Nanobody recognition of a bacterial SET domain methyltransferase

The site on this bacterial SET domain protein-lysine N-methyltransferase poses a mixed chemical problem. Exposed aromatic rings lie among charged side chains and loop backbone, so a binder must cover nonpolar surface while accommodating the polar groups beside it. All structures here are computed, and each outcome is an assessment of a modelled interface rather than a measurement.

Target sequence: MPKPKIFTESDFDVRPSTIKGAGQGLFAKTHIREEDTIGYYTGEVIDENAFHDPERPFSAYVLWVCRTHIIIGEGPKANYTRYINHSDEPNAFLVVSHRWKSARFEALCDIAPGEEIFFNYGEDYWE

Starting nanobody: QVQLVESGGALVQPGGSLRLSCAASGFTSSIHAYRWYRQAPGKEREWVAGMYVMGGFTSYEDSVKGRFTISRDDARNTVYLQMNSLKPEDTAVYYCNVYSRDNYWGQGTQVTVSS

The predicted pose of the binder on its target:
């Protein structure tokens, strides 16, 4: 069986988003095929008790997988996927798995080198 | 300027119901979550219920599950906590929290459950 394509940070550029006011965006440096896994969302992993601690500081990078697995996309364990911005016309989508305690971005269509990668914040898939 | 205004706190008998409201205004950034906390005298603040906007997820502290319901009026930027089957141990100051560009807290509304 063919092995899944594995991307690393060197396959992407982080630079100003094509969306005004969105800050940095993530751009492909290589061709990404429809259904390729772009990357897994990573960072500090906490449970819901820690998330709801009134003393816990705010983060803009919270991704909720389940009660025992909430990913904070900050710090040294975070990766390039934290730079994927929202668009109403996305070329990627978020897949969240309670079973595997993971969240990943998959390509919705082919993405050419130089294209910015987007997902729709309100449209996630569960498996 | 961000404002959170809680209302609806009152004195009720055990078994009664209350609906708390939290009117949120002045937010210029996306709101990620709405949460309710409570603090009884001499105790630490504790989380009660939350609504996480992405995915429409709600969650409840075990002791209130089935009795309390968090909900939202999208048109008014108002969050509610419907509290049914109230018990004396539910007596506390209830605080609204909005998770947006920061943690924003209301000033609290007193709920007292007593015979």
């Amino acid at each position: 069986m063919p092995k899944p394509k594995i991307f690393t940070e060197s396959d992407f550029d982080v630079r100003p988003s094509t969306i005004k006011g969105a800050g940095q965006g993530l751009f492909a440096k290589t061709h990404i095929r429809e259904e390729d896994t772009i990357g897994y969302y990573t960072g500090e992993v906490i449970d819901e008790n820690a998330f709801h601690d009134p003393e816990r500081p705010f983060s803009a990078y919270v991704l909720w997988v389940c009660r025992t697995h909430i990913i904070i996309g900050e710090g040294p364990k975070a990766n390039y996927t934290r730079y994927i911005n929202h668009s109403d016309e996305p070329n990627a989508f978020l897949v969240v798995s309670h079973r595997w305690k993971s969240a990943r971005f998959e390509a919705l269509c082919d993405i050419a080198p130089g294209e910015e990668i987007f997902f729709n914040y309100g449209e996630d898939y569960w498996e | 300027q961000v404002q959170l205004v809680e209302s609806g706190g009152a004195l009720v008998q055990p078994g009664g119901s209350l609906r708390l409201s939290c009117a949120a205004s002045g937010f210029t950034s996306s709101i990620h979550a709405y949460r309710w906390y409570r603090q009884a005298p001499g105790k630490e603040r504790e989380w009660v219920a939350g609504m996480y906007v992405m995915g429409g997820f709600t969650s409840y502290e075990d002791s209130v599950k089935g009795r309390f319901t968090i909900s939202r009026d999208d048109a008014r930027n108002t969050v509610y906590l419907q509290m049914n089957s109230l018990k004396p141990e539910d007596t506390a100051v209830y605080y609204c929290n909005v998770y947006s560009r920061d943690n924003y807290w209301g000033q609290g509304t007193q709920v007292t459950v007593s015979s």

Numbering is sequential along each chain, not by antibody convention. The starting nanobody sets CDR2 against target Phe51, Trp64 and Tyr121, CDR3 against the loop around target Phe58, and its framework against target His52 and Pro54. Replacements are always in the binder, and each candidate is made from and compared with the reference, the best design so far.

1. With R35K and F57Q, the candidate ranks far lower. Binder Arg35 hydrogen-bonds to target His52 and the backbone of target Phe51, while binder Phe57 rests on target Trp64. Lysine offers fewer hydrogen-bond donors and glutamine less nonpolar surface, so either could be responsible. No reliable pose emerges.

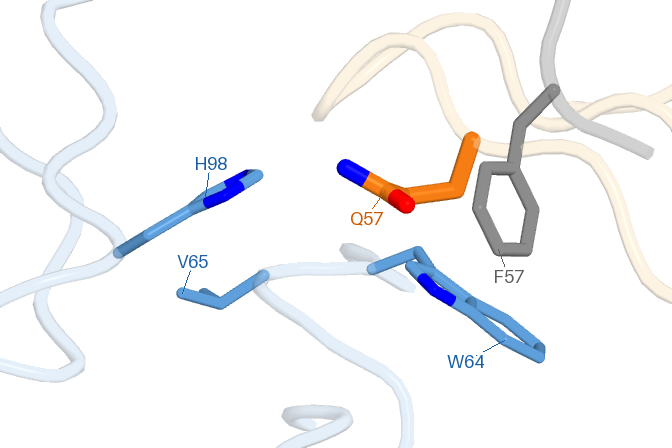
F57Q near target Trp64, Val65 and His98, with the old side chain gray, the new one orange and target residues blue. Each close-up shows one of several predicted models, with close polar atoms joined by dashes; the text follows the consensus of the predictions, so the two can differ.

2. Y52R with M54R is predicted to bind far more weakly, and its placement is uncertain. In the reference, binder Tyr52 covers target Phe51 and Trp64, and binder Met54 meets target Tyr121. Two neighboring positive charges probably suit this nonpolar patch poorly.

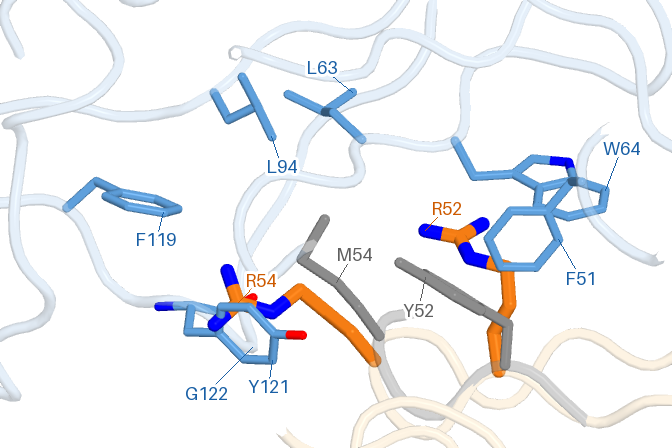
Y52R and M54R, overlaid on the earlier pose, near target Phe51, Trp64 and Tyr121.

3. Combining F57Y and Y99R sends the candidate far lower in rank. Binder Tyr99 lies against target Phe51, Phe58 and Val62 and hydrogen-bonds to the backbone of target Ser59. Arginine brings charge to that spot, while Tyr57 adds a hydroxyl to the ring that faced target Trp64. Their effects cannot be separated, and the pose is unresolved.

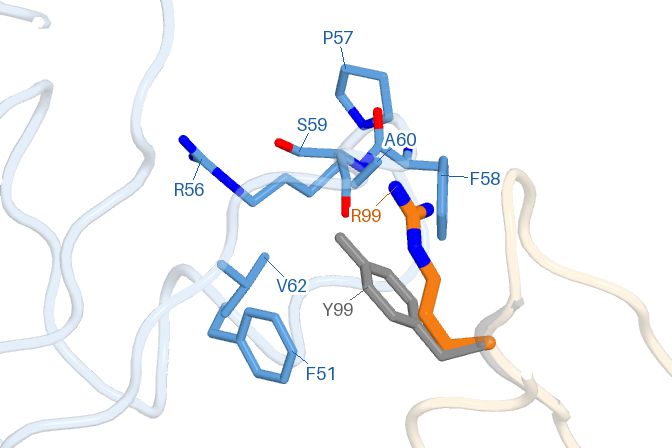
Y99R, overlaid on the earlier pose, near target Phe51, Phe58, Ser59 and Val62.

4. Y99L alone is predicted to bind far more weakly, again without a dependable pose. Leucine is nonpolar but lacks tyrosine's flat ring and hydroxyl, so hydrophobicity alone appears insufficient beside target Phe51 and Phe58. The starting design remains the reference.

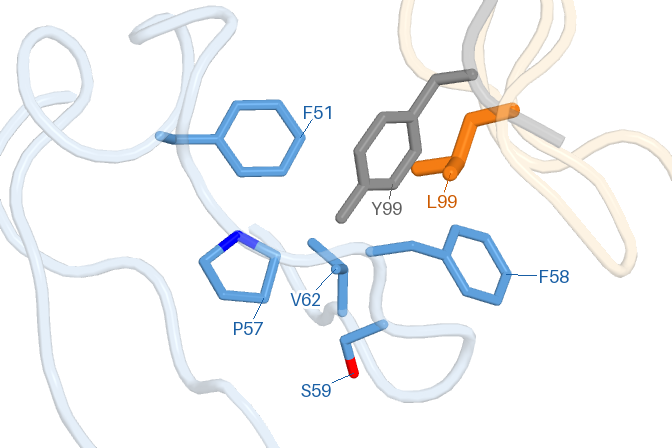
Y99L near target Phe51, Phe58, Ser59 and Val62.

5. The candidate carrying Y52F and F57I ranks higher and becomes the reference. Binder Phe52 keeps tyrosine's contacts with target Phe51 and Trp64 and adds Val62, while binder Ile57 takes over the packing on Trp64. Shedding a hydroxyl may ease burial in this patch, although the gain belongs to the pair.

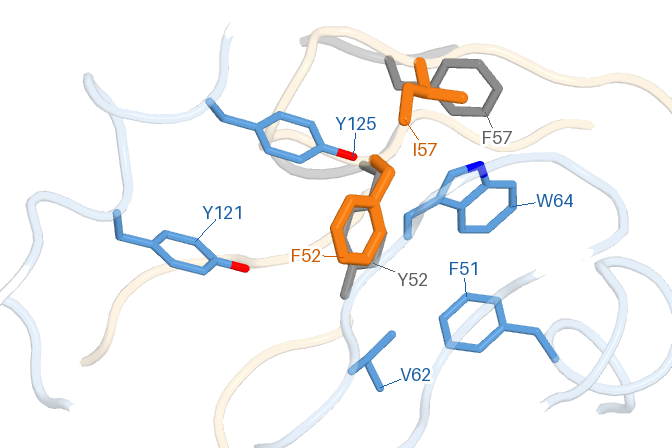
Y52F and F57I near target Phe51, Val62 and Trp64.

6. H32L with R101T is predicted to bind more tightly, and both are carried forward. Binder Leu32 keeps histidine's contact with target Phe58 but gives up a hydrogen bond that His32 now makes to target Tyr121. Binder Thr101, like the arginine, only grazes Phe58. A less polar surface near that ring may help, but the contacts show no clear cause.

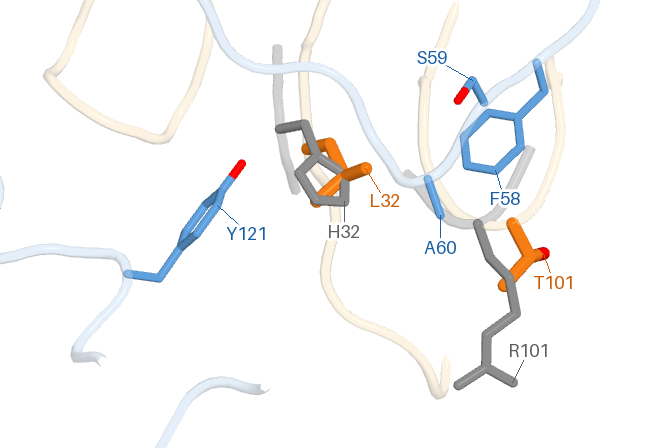
H32L and R101T near target Phe58 and Tyr121.

7. M54P ranks higher and joins the reference. Binder Pro54 lies on target Tyr121, as methionine did. Target Arg67 gains hydrogen bonds from binder Ser59 and the backbone of binder Thr58, while binder Arg35 and Trp47 lose theirs to target His52, and binder Leu32 leaves target Phe58. Proline restricts the backbone and may hold CDR2 in a favorable shape.

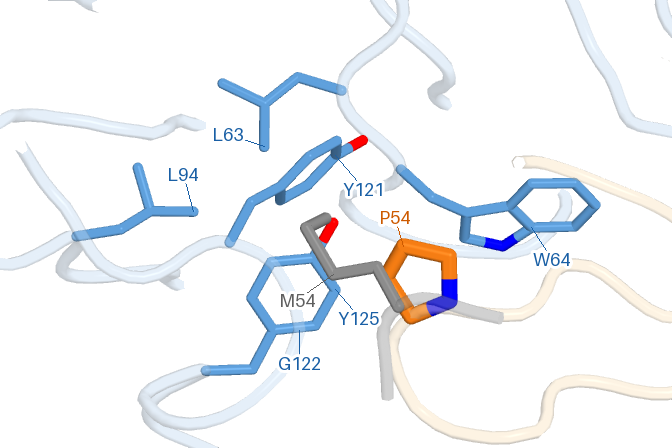
M54P near target Trp64, Tyr121 and Gly122.

8. Y99G leaves the rank essentially unchanged and is not retained. Tyrosine's packing on target Phe51 and Phe58 and its bond to target Ser59 give way to a glancing contact with Phe58. However, binder Leu32 now reaches target Phe58 and Ala60, and binder Ala33 reaches Phe51. These neighbors may compensate when the space is vacated, though the leucine candidate had a different background.

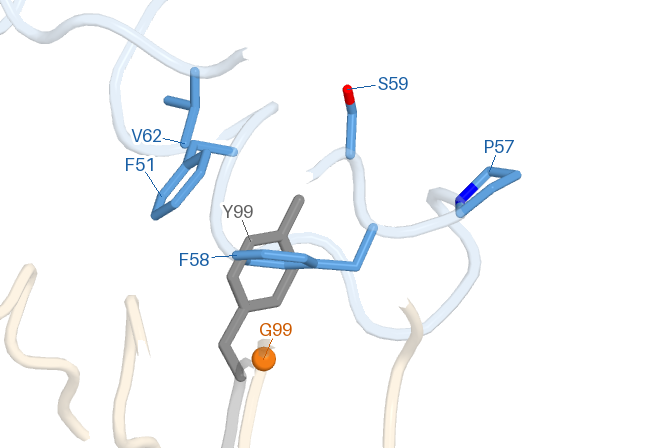
Y99G near target Phe51, Phe58 and Ser59.

9. Together, F52Y and S59D are predicted to bind far more weakly. Binder Ser59 hydrogen-bonds to target Glu48 and Arg67, whereas aspartate puts a like charge beside Glu48. The pose shifts, and binder Tyr52 meets target Phe51, His52 and Phe58 but loses Val62, Trp64 and Tyr121. A new salt bridge between binder Asp62 and target Arg67 evidently does not compensate.

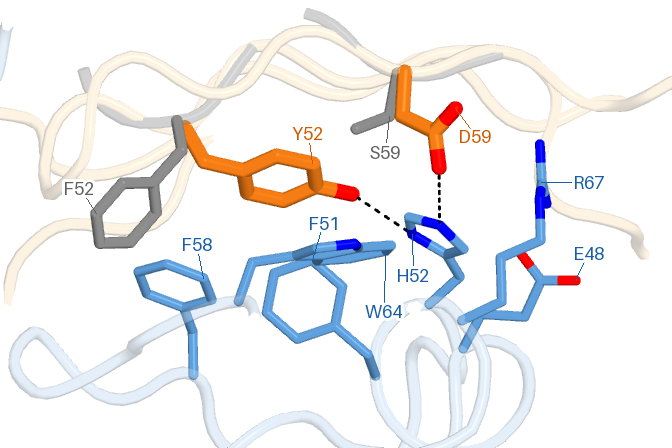
F52Y and S59D, with the old binder overlaid on the new pose, near target Glu48, Phe51, Trp64 and Arg67.

10. L32W with I57W ranks lower. Binder Trp32 exchanges leucine's current contact with target Val62 for Phe58 and Tyr121, and binder Trp57 stays on target Trp64. Binder Phe52 loses Val62, and binder Thr58 and Ser59 lose their bonds to target Arg67, suggesting that the added bulk disturbs the seating of CDR2.

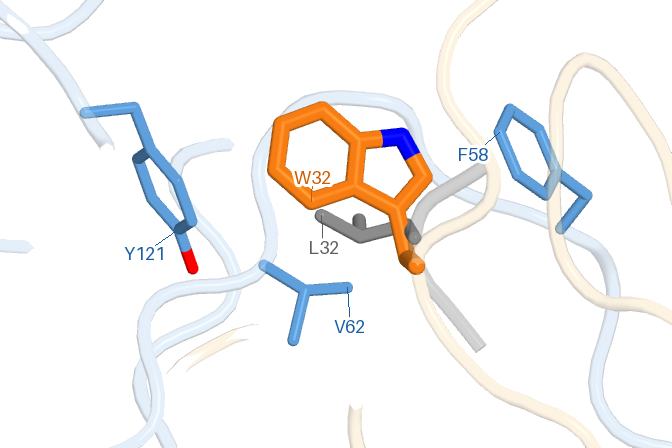
L32W near target Phe58, Val62 and Tyr121.

11. For D102V, the prediction is weaker binding. Aspartate and valine both merely brush target Phe58, so the contacts do not explain the decline.

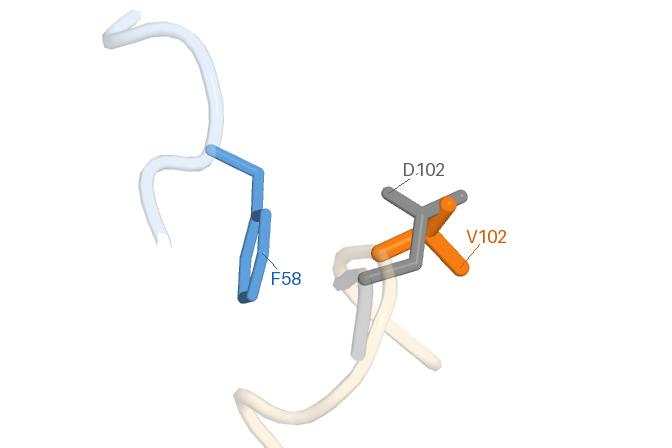
D102V near target Phe58.

12. The isomeric replacement I57L ranks lower. Leucine still meets target Trp64, but binder Phe52 loses target Phe51 and binder Ser59 loses its bond to target Arg67. Hydrogen bonds gained at target His52 and the Arg56 backbone do not make up the difference. Isoleucine's branching next to the backbone may position CDR2 better.

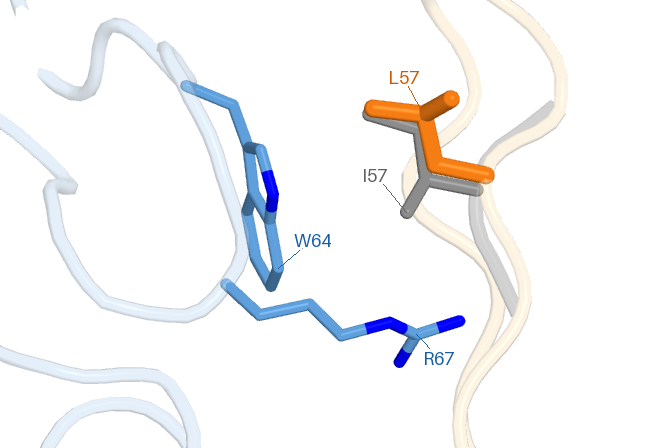
I57L near target Trp64 and Arg67.

13. Pairing F52Y with D102G gives a candidate predicted to bind far more weakly, with no trustworthy pose. Binder Phe52 sits among target Phe51, Val62, Trp64 and Tyr121, where a hydroxyl may be costly to bury. Tyrosine does support a pose in the starting design, however, and glycine could contribute by loosening CDR3.

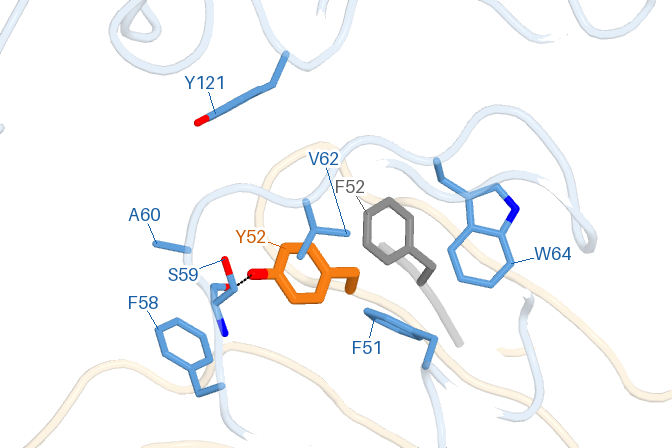
F52Y near target Phe51, Val62, Trp64 and Tyr121.

14. On its own, S59D ranks far lower and yields no credible pose. It suffices for a large decline without the accompanying replacement in candidate 9. Binder Ser59 can bond to both target Glu48 and Arg67, whereas a carboxylate probably repels Glu48 more than it profits from Arg67.

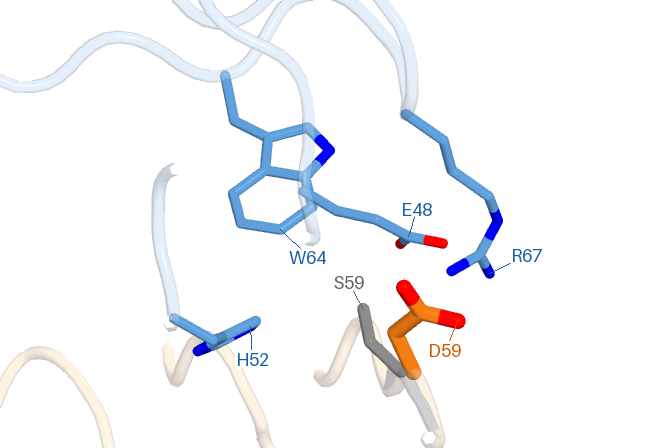
S59D, overlaid on the earlier pose, near target Glu48 and Arg67.

15. Y99K is predicted to bind more weakly. Lysine keeps target Phe58 but loses Phe51 and the backbone bond to target Ser59. Binder Leu32 and Ala33 move in, much as with glycine, but here the pose shifts and binder Thr58 and Ser59 release target Arg67. An ill-fitting side chain seems to cost more than an absent one.

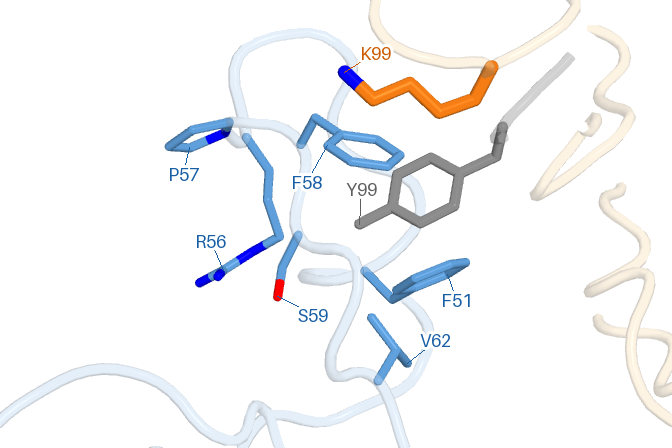
Y99K near target Phe51, Phe58 and Ser59.

16. With F52D and P54I, the rank falls far lower. Binder Ile54 preserves the contact with target Tyr121, but binder Asp52 finds no lasting partner, and binder Ile57 comes off target Trp64. Exchanging the central ring for a short charged group is the likelier cause.

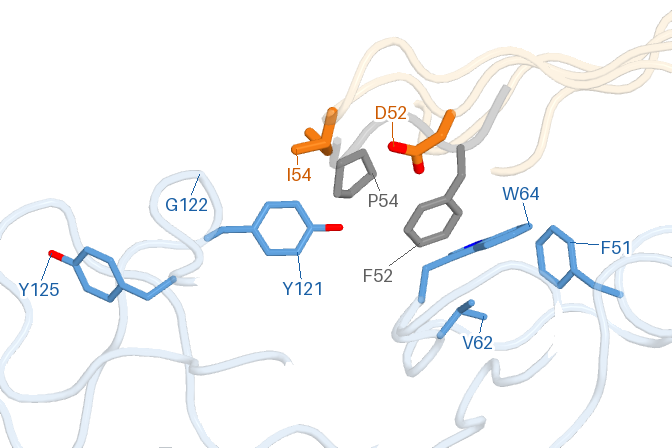
F52D and P54I near target Phe51, Val62, Trp64 and Tyr121.

17. F52D with G55S is predicted to bind far more weakly, and no convincing pose forms. Binder Gly55 has no persistent target contact, though serine could alter the loop's turn. The decline in both Asp52 candidates suggests that the nonpolar patch accommodates a carboxylate poorly.

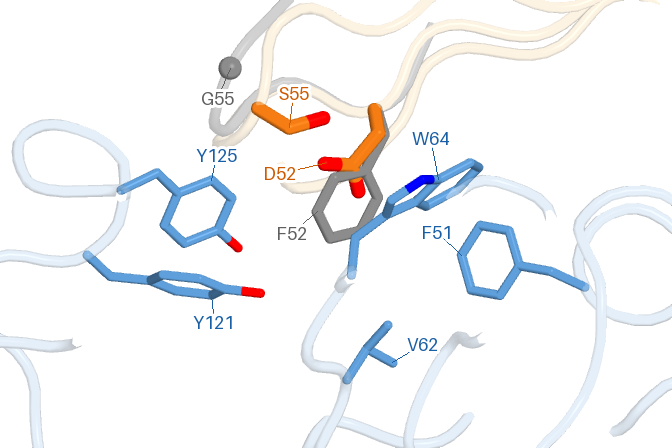
F52D and G55S, overlaid on the earlier pose, near target Phe51, Val62, Trp64 and Tyr121.

18. The F52L and I57V candidate ranks far lower. Binder Leu52 retains only target Trp64 among phenylalanine's partners, binder Val57 no longer holds that ring, and binder Ser59 loses target Arg67. Both side chains remain nonpolar but are apparently too small, at least together, to cover the patch.

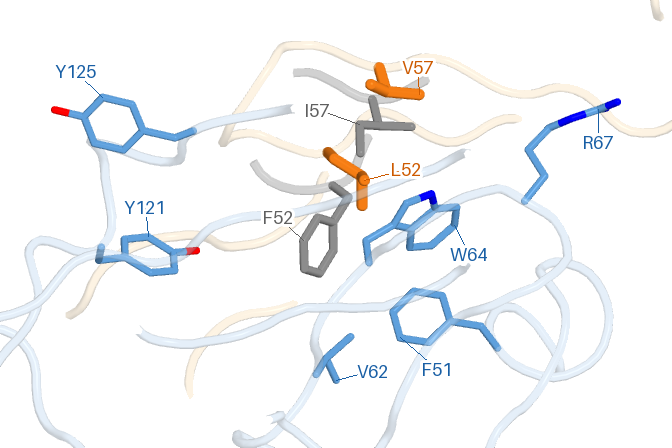
F52L and I57V near target Phe51, Val62, Trp64 and Tyr121.

The best design is candidate 7, carrying H32L, Y52F, M54P, F57I and R101T. It ranks far higher than the starting nanobody, and its interface is predicted with confidence.

Final sequence: QVQLVESGGALVQPGGSLRLSCAASGFTSSILAYRWYRQAPGKEREWVAGMFVPGGITSYEDSVKGRFTISRDDARNTVYLQMNSLKPEDTAVYYCNVYSTDNYWGQGTQVTVSS

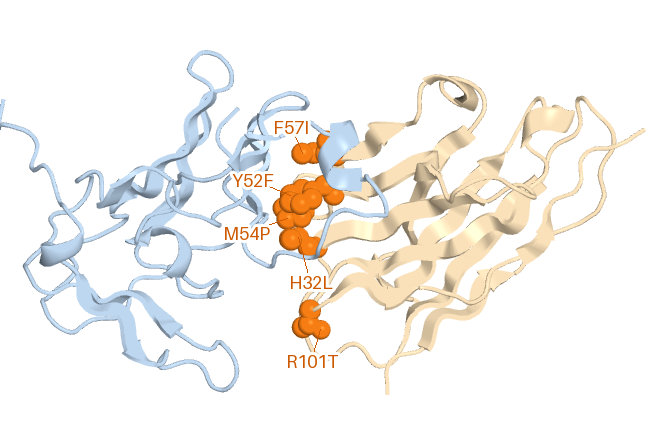
The final complex, with the target pale blue, the binder pale orange and side chains that differ from the start as orange spheres.

The predictions favor a closely fitted nonpolar CDR2 face. Binder Phe52 spans target Phe51, Val62, Trp64 and Tyr121, supported by binder Ile57 on Trp64, Pro54 on Tyr121 and Leu32 on Val62. At the polar edge, small, neutral binder Ser59 links target Glu48 and Arg67, helped by the backbone of binder Thr58. Binder Tyr99 covers target Phe51 and Phe58, although glycine is tolerated there. Binder Arg35, Tyr37, Trp47 and Trp105 cover target His52 and Pro54, but their individual importance is untested.

The predictions disfavor an acid at binder position 59, leucine or lysine at 99, leucine at 57 and valine at 102. Paired replacements also argue, less directly, against charge or a hydroxyl at 52, tryptophans at 32 and 57, and shrinking 52 and 57 together.